# A minibinder against nucleoside diphosphate kinase B

The target was nucleoside diphosphate kinase B from Percomorphaceae.

Target sequence: MERTFVAVKPDGVQRGLCGEIIKRFEHRGFKLVAAKFLQASEEHMKKHYLDLKDMPFYAGLCKYMSSGPVFAMVWEGQDIVKLTRMMLGETNPAESKPGSIRGDLCINIGRNIIHGSDTLQNAKTEIDLWFKAEEFVNYEQVFKPFLYE

Starting binder: GPSSPDPASMSRAEREALFERWEAGFIAHKERRLQALYRRMREAAAANAANGLGLRLTAEQFERFMAEEEHIFSQYEDVVFELRVWIFQ

Predicted structure:
Amino acid sequence: MERTFVAVKPDGVQRGLCGEIIKRFEHRGFKLVAAKFLQASEEHMKKHYLDLKDMPFYAGLCKYMSSGPVFAMVWEGQDIVKLTRMMLGETNPAESKPGSIRGDLCINIGRNIIHGSDTLQNAKTEIDLWFKAEEFVNYEQVFKPFLYE
Amino acid sequence: GPSSPDPASMSRAEREALFERWEAGFIAHKERRLQALYRRMREAAAANAANGLGLRLTAEQFERFMAEEEHIFSQYEDVVFELRVWIFQ
């Protein structure tokens, strides 16, 4: 079982879309294992974007990305990084297919409501950055035999 | 030295020029990272050949390099998006 990091961005939070997004992941059969509602500090965003520290926009981007509320989550399931990226749709909502989160819920290129980890390796990095080990919940999905062979 | 400009204090034309300049610099950054990655892949394959494993990557090496490549492309797309949102909000 793999894990991925998903965050509802400030525009998604303001539009009241956290519940719809959670519903879609639950209906797919993924297991929620951590969640928290927060506004990330500027220092936290500096760690998130550390690869970009030499870019002229780095400090401003980090300040901007720490300026509003985020609903951060960790989900568990088979192939979940790939599957959740497909469920999100394209970064540009206008290119996102109907049925995807962005294709169903977004119009404007400047408002795409959600972030999901791009690779399994980066998911591990993002999970460790956003959550401490004690914040995960260990429980069994009783319907697991109906999702997997 | 670089300063942190405040897009909220800029005209639309100034914001467009800022975004174009920052995007061009970030494309160059992405290209340098990809070129460095492909160089590292060739060096790893050459090292394998020197150690009797053939001129190729192991499955583990390939998976790690491809995940890094995917992240470079995805990060570029996601960050350019966030720059646009920030600058033109």

All structures and changes in binding described here were computational predictions, and none was checked by measurement.

## The polar middle of the second helix

The first variant changed the binder by E to Q at position 77 and E to R at position 82. Predicted binding was greatly reduced. In the starting design, E77 had hydrogen-bonded to target T91, while E82 formed a salt bridge with target K9 and lay against M65. The variant could not be placed reliably, perhaps because arginine put a positive charge beside that lysine.

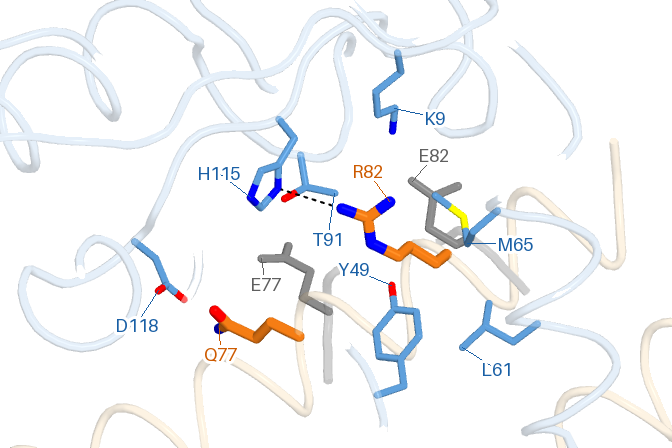
E to R at position 82 and E to Q at position 77 near target K9, M65 and T91, with old side chains gray, new ones orange and target residues blue. Each close-up shows one of several predicted models, with close polar atoms joined by dashes; the discussion ignores those that don't recur across predictions.

Pairing S to G at position 74 with E to R at position 82 also made the binder far less likely to bind, by the model. Glycine removed the hydroxyl that had bonded to target R85 and D118, and it tends to loosen helices. No dependable complex emerged, and the recurrence of the arginine cast suspicion on it without isolating it.

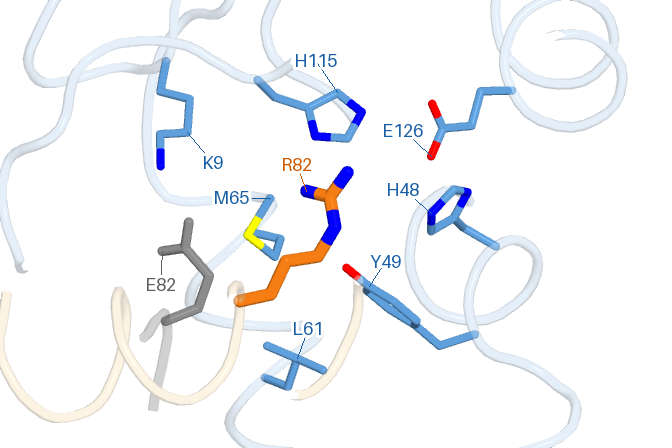
E to R at position 82, with target K9, Y49 and M65.

With D to L at position 78 and R to F at position 84, predicted binding fell sharply. The binder's D78 had hydrogen-bonded to target T91, whereas its R84 only grazed target I109. The new arrangement was uncertain, but leucine may have been a poor match for the polar surroundings of position 78.

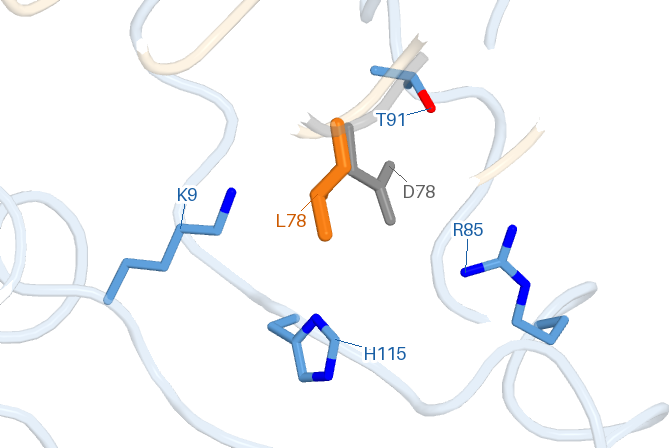
D to L at position 78, among target K9, R85, T91 and H115.

## Aromatic contacts along both helices

The next variant combined F to Y at position 26, H to R at position 71 and L to F at position 83. By the model, it was much less likely to bind. The binder's F26 and L83 had both rested on the hydrophobic patch around target F57, and its H71 had hydrogen-bonded to target D118. Larger side chains may have crowded these sites, though there was no reliable structure to show it.

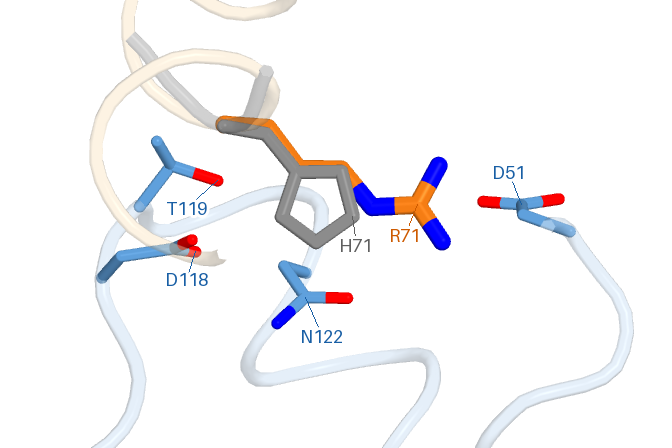
H to R at position 71 near target D118, T119 and N122, with the variant laid onto the earlier design's pose.

Q to A at position 75, D to L at position 78 and F to D at position 81 together reduced predicted binding severely. The original residues had touched target L52, bonded to T91, and covered T91, I109, G110 and N112, respectively. The variant found no clear placement. Putting a charge beside target I109 could have been costly, as could the leucine.

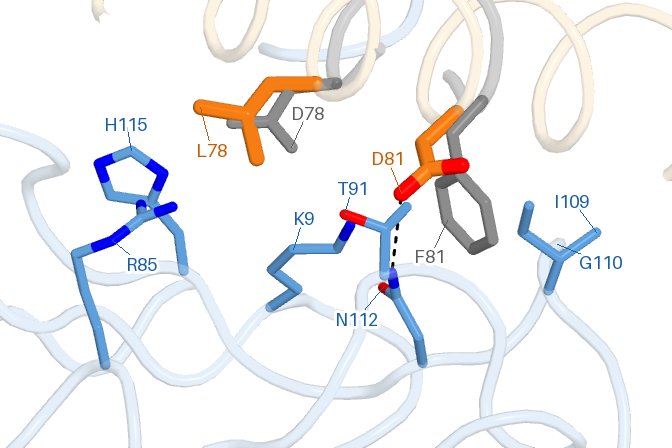
F to D at position 81 and D to L at position 78, with target T91, I109, G110 and N112.

Predicted binding was reduced by R to A at position 33 with W to L at position 86. Alanine gave up the salt bridge to target D51. Leucine still reached target G60 and Y64 but, unlike tryptophan, missed L61, which the binder's L83 also lost. The binder's D78 released target T91, and a new hydrogen bond from its Q75 to target D51 apparently did not compensate.

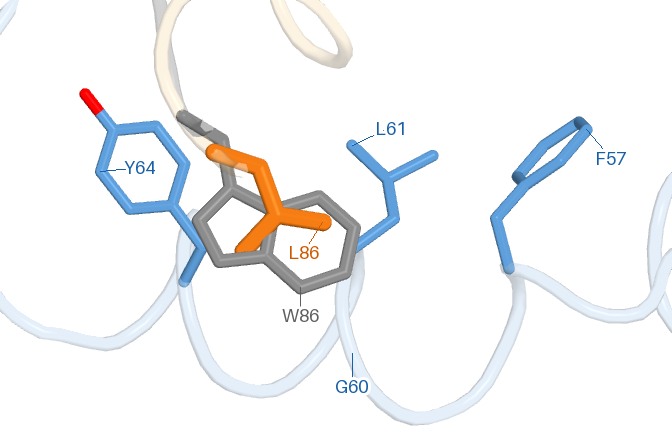
W to L at position 86, beside target F57, G60, L61 and Y64.

F to L at position 81 and Q to R at position 89 left predicted binding essentially unchanged, so the starting sequence remained the working design. Leucine kept only target I109 from the ring's broad footprint, and arginine leaned on target Y64 as glutamine had. Hydrogen bonds from binder S74 to target R85 and binder D78 to target T91 also disappeared. The ring at position 81 therefore seemed dispensable.

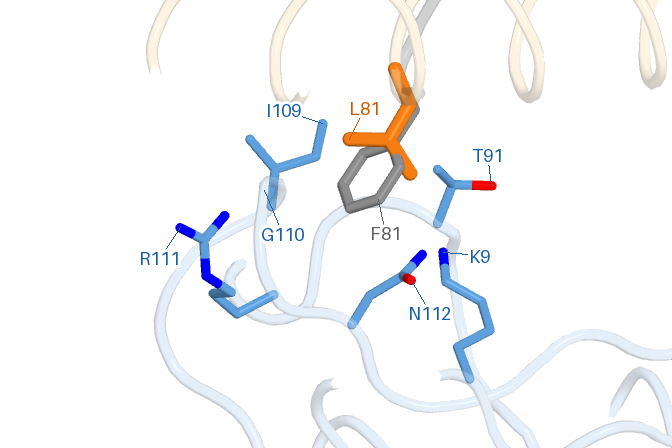
F to L at position 81, with target T91, I109, G110 and N112.

A variant with H to I at position 29 and L to I at position 83 was far less likely to bind, by the model. Histidine had lain against target M55, and leucine against F57 and L61. The complex was too uncertain to interpret, although isoleucine branches close to the backbone and may not fill the same space as leucine.

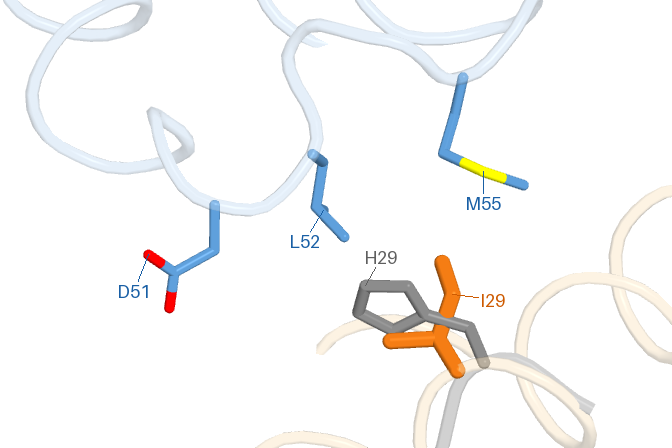
H to I at position 29, near target D51, L52 and M55.

After F to L at position 26 and F to N at position 81, predicted binding was improved, and this became the working design. Leucine only brushed target L52, M55 and F57, where the ring had sat firmly. Asparagine stayed against target I109 and added a hydrogen bond to its backbone, a plausible source of the gain, although neither mutation was tried alone. Elsewhere, binder E82 traded target K9 for a hydrogen bond to Y49, binder Q75 bonded to target D51, and binder D78 let go of target T91.

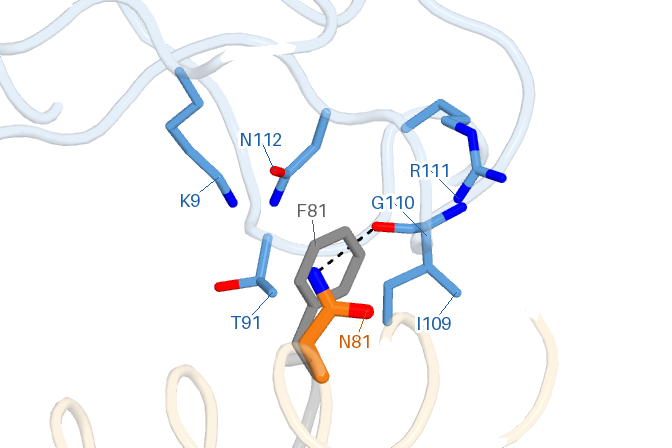
F to N at position 81, with target T91, I109, G110 and N112.

## Around target F57 and the neighbouring polar pocket

On this background, A to V at position 67, E to Y at position 77 and L to R at position 83 greatly reduced predicted binding. The replaced residues had touched target T119, hydrogen-bonded to T91 and rested on F57, respectively. No trustworthy placement was found, and forcing a charge into the greasy F57 patch was one likely reason.

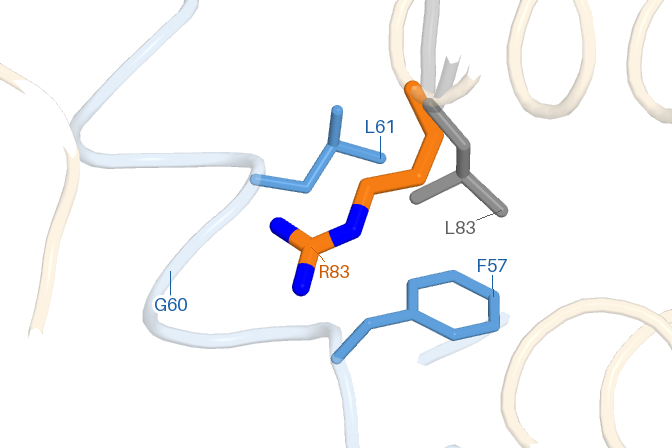
L to R at position 83 near target F57, G60 and L61, with the variant laid onto the earlier design's pose.

The model made binding much less likely for W to A at position 22, H to K at position 29 and W to V at position 86. The tryptophans had covered target F57, G60, L61 and Y64 between them, while histidine bonded to the backbone of target D51 and touched L52 and M55. Stripping away so much ring surface could explain why the binder no longer had a well-defined position.

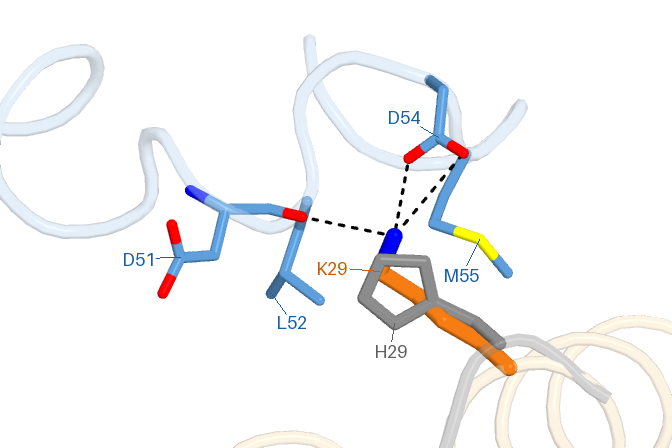
H to K at position 29, beside target D51, L52 and M55.

Next came R to E at position 64, D to E at position 78 and L to H at position 83, and predicted binding dropped steeply. Position 64 lost only a glancing contact with target Q121. The longer E78 hydrogen-bonded to target H115, which aspartate had scarcely reached, and H83 still met target F57. Binder E82 returned from target Y49 to K9, and binder Q75 released target D51. These contacts did not readily explain so large a loss, though a polar histidine may have suited the hydrophobic patch poorly.

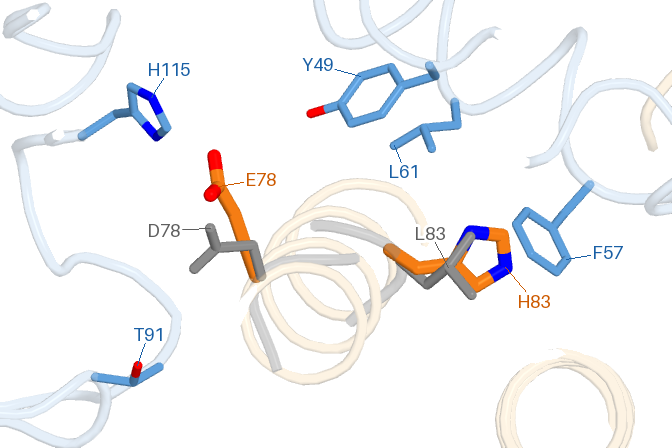
L to H at position 83 and D to E at position 78, with target F57, L61, T91 and H115.

H to Y at position 71, D to L at position 78 and V to I at position 79 made the binder far less likely to bind, by the model. Histidine had bonded to target D118, aspartate had lightly touched T91 and H115, and valine had nestled among Y49, L52 and F57. Added bulk or lost polarity may have been responsible. As in both earlier variants with leucine at position 78, the complex was unresolved.

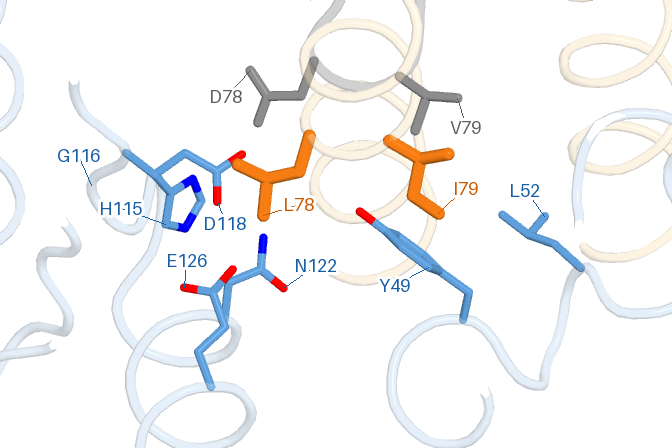
V to I at position 79 and D to L at position 78, near target Y49, L52 and H115.

W to F at position 22, D to E at position 78 and V to Q at position 85 improved predicted binding and were carried forward. Phenylalanine touched target P56 as well as F57, where the working design's tryptophan had met only F57. Glutamine retained valine's contacts with target Y64 and G110 and added a backbone hydrogen bond with Y64. Binder N81 gained contact with target T91, while binder A67 left target T119. E78 again bonded to target H115, suggesting that its earlier poor showing came from the accompanying mutations.

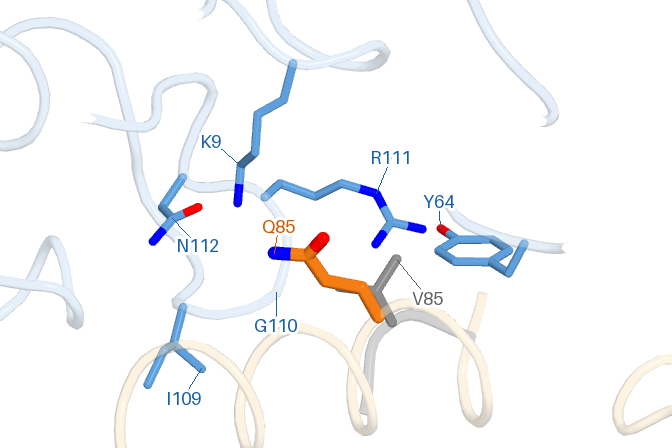
V to Q at position 85, with target Y64, G110 and R111.

With Q to R at position 75 and E to D at position 82, the binder was more likely to bind, by the model, and became the working design. Glutamine had by then only skimmed target D51 and D118, whereas arginine formed a salt bridge with D51 and bonded to the backbone of H48. Aspartate gave up target M65 but engaged K9 and Y49 together, which glutamate had done only separately. Both pairings plausibly helped.

Nearby, binder E78 gained a hydrogen bond to target H48, though it also approached the like-charged E126. Binder F88 made a backbone hydrogen bond with target R111, and binder N81 lost its bond to target I109.

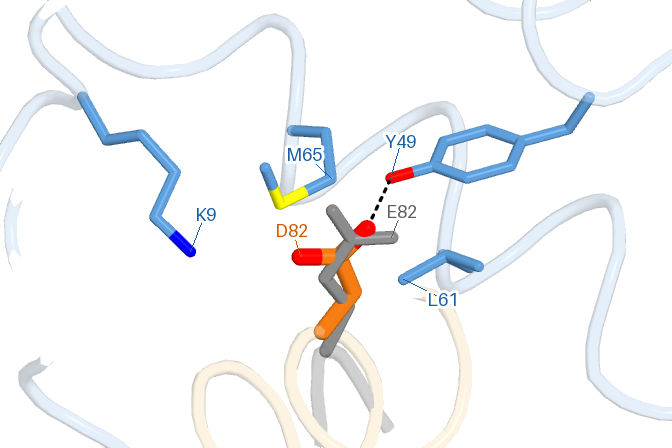
E to D at position 82, among target K9, Y49, L61 and M65.

## The edges of the interface

Predicted binding was about the same after S to A at position 4 and Q to R at position 85, and neither was kept. Alanine lost faint contacts with target A59 and G60. Arginine preserved the backbone bond with target Y64, formed a salt bridge with D11 and bonded to the backbone of G110, but sat near the positive K9 and R111. Binder N81 regained its bond to target I109, while binder D82 lost target K9 and binder F88 lost target R111. Gains and losses seemed to cancel.

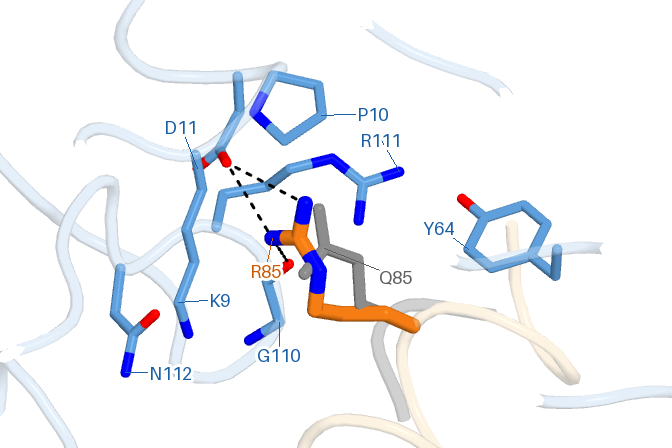
Q to R at position 85, with target K9, D11, Y64, G110 and R111.

E to T at position 70, H to N at position 71 and E to Y at position 77 reduced predicted binding. Threonine kept little of the contact with target T119, asparagine bonded to target N122 instead of D118, and tyrosine lost the hydrogen bond to target T91. Binder N81 also slipped off target I109. New backbone bonds from binder Q85 and Q89 to target R111 apparently could not make up for this.

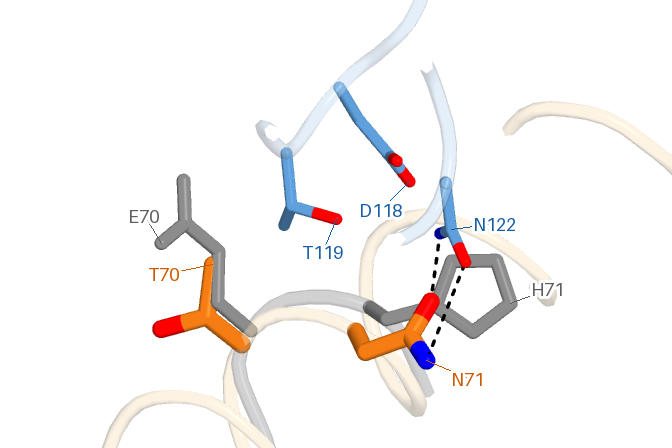
H to N at position 71 and E to T at position 70, near target D118, T119 and N122.

S to A at position 3, P to A at position 5 and A to E at position 50 left predicted binding effectively unchanged and were not adopted. None of the original residues had held a lasting contact with the target, and afterwards only A3 grazed target P56, consistent with their lying outside the main interface.

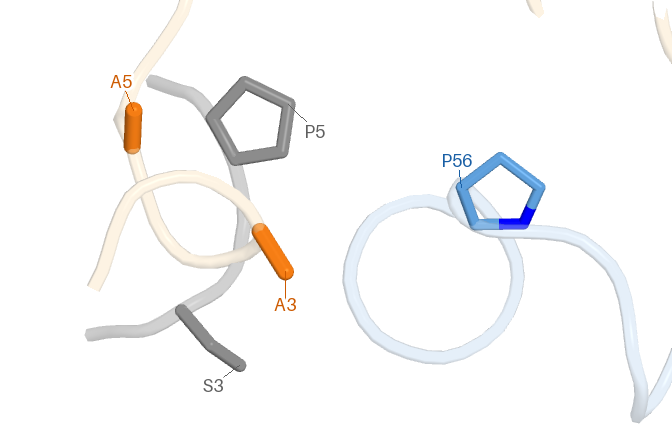
S to A at position 3 and P to A at position 5, with target P56.

## What the target wants from a binder

The best design overall was the one completed by Q to R at position 75 and E to D at position 82, and it also carried F22, L26, E78, N81 and Q85. Its predicted binding was greatly improved over the start, with a confidently modelled interface.

Final binder: GPSSPDPASMSRAEREALFERFEAGLIAHKERRLQALYRRMREAAAANAANGLGLRLTAEQFERFMAEEEHIFSRYEEVVNDLRQWIFQ

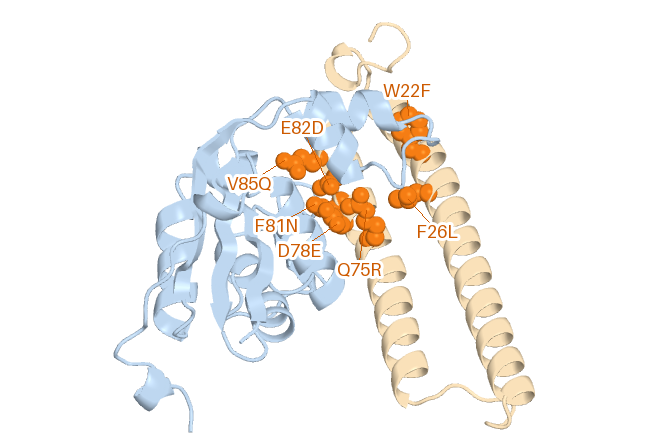
The final complex, with the target pale blue, the binder pale orange and side chains that differ from the start as orange spheres.

Because mutations always came in groups, the preferences of single positions remain inferences. The predictions favored hydrophobic cover for target L52, P56, F57, L61 and Y64, supplied by binder F22, L26, V79, L83 and W86. Somewhat smaller side chains were accepted at positions 22 and 26, but every variant that replaced L83 or W86 fared worse.

Beside that patch, the predictions favored well-matched polar partners. Binder R33 and R75 paired with target D51, and binder H29 bonded to its backbone. Binder H71 and S74 held target D118, and binder E77 bonded to target T91. Acidic residues suited the pocket, with binder E78 reaching target H48 and H115 and binder D82 meeting target K9 and Y49. Neutral amides worked at position 81, beside target I109 and N112, and at position 85, beside target Y64.

The predictions argued against arginine at position 82, leucine at position 78 and replacing the histidines at positions 29 and 71, and more tentatively against aspartate at position 81. Variants with extra positive charge at position 85 or 89, or with changes in the N-terminal loop, brought no predicted gain.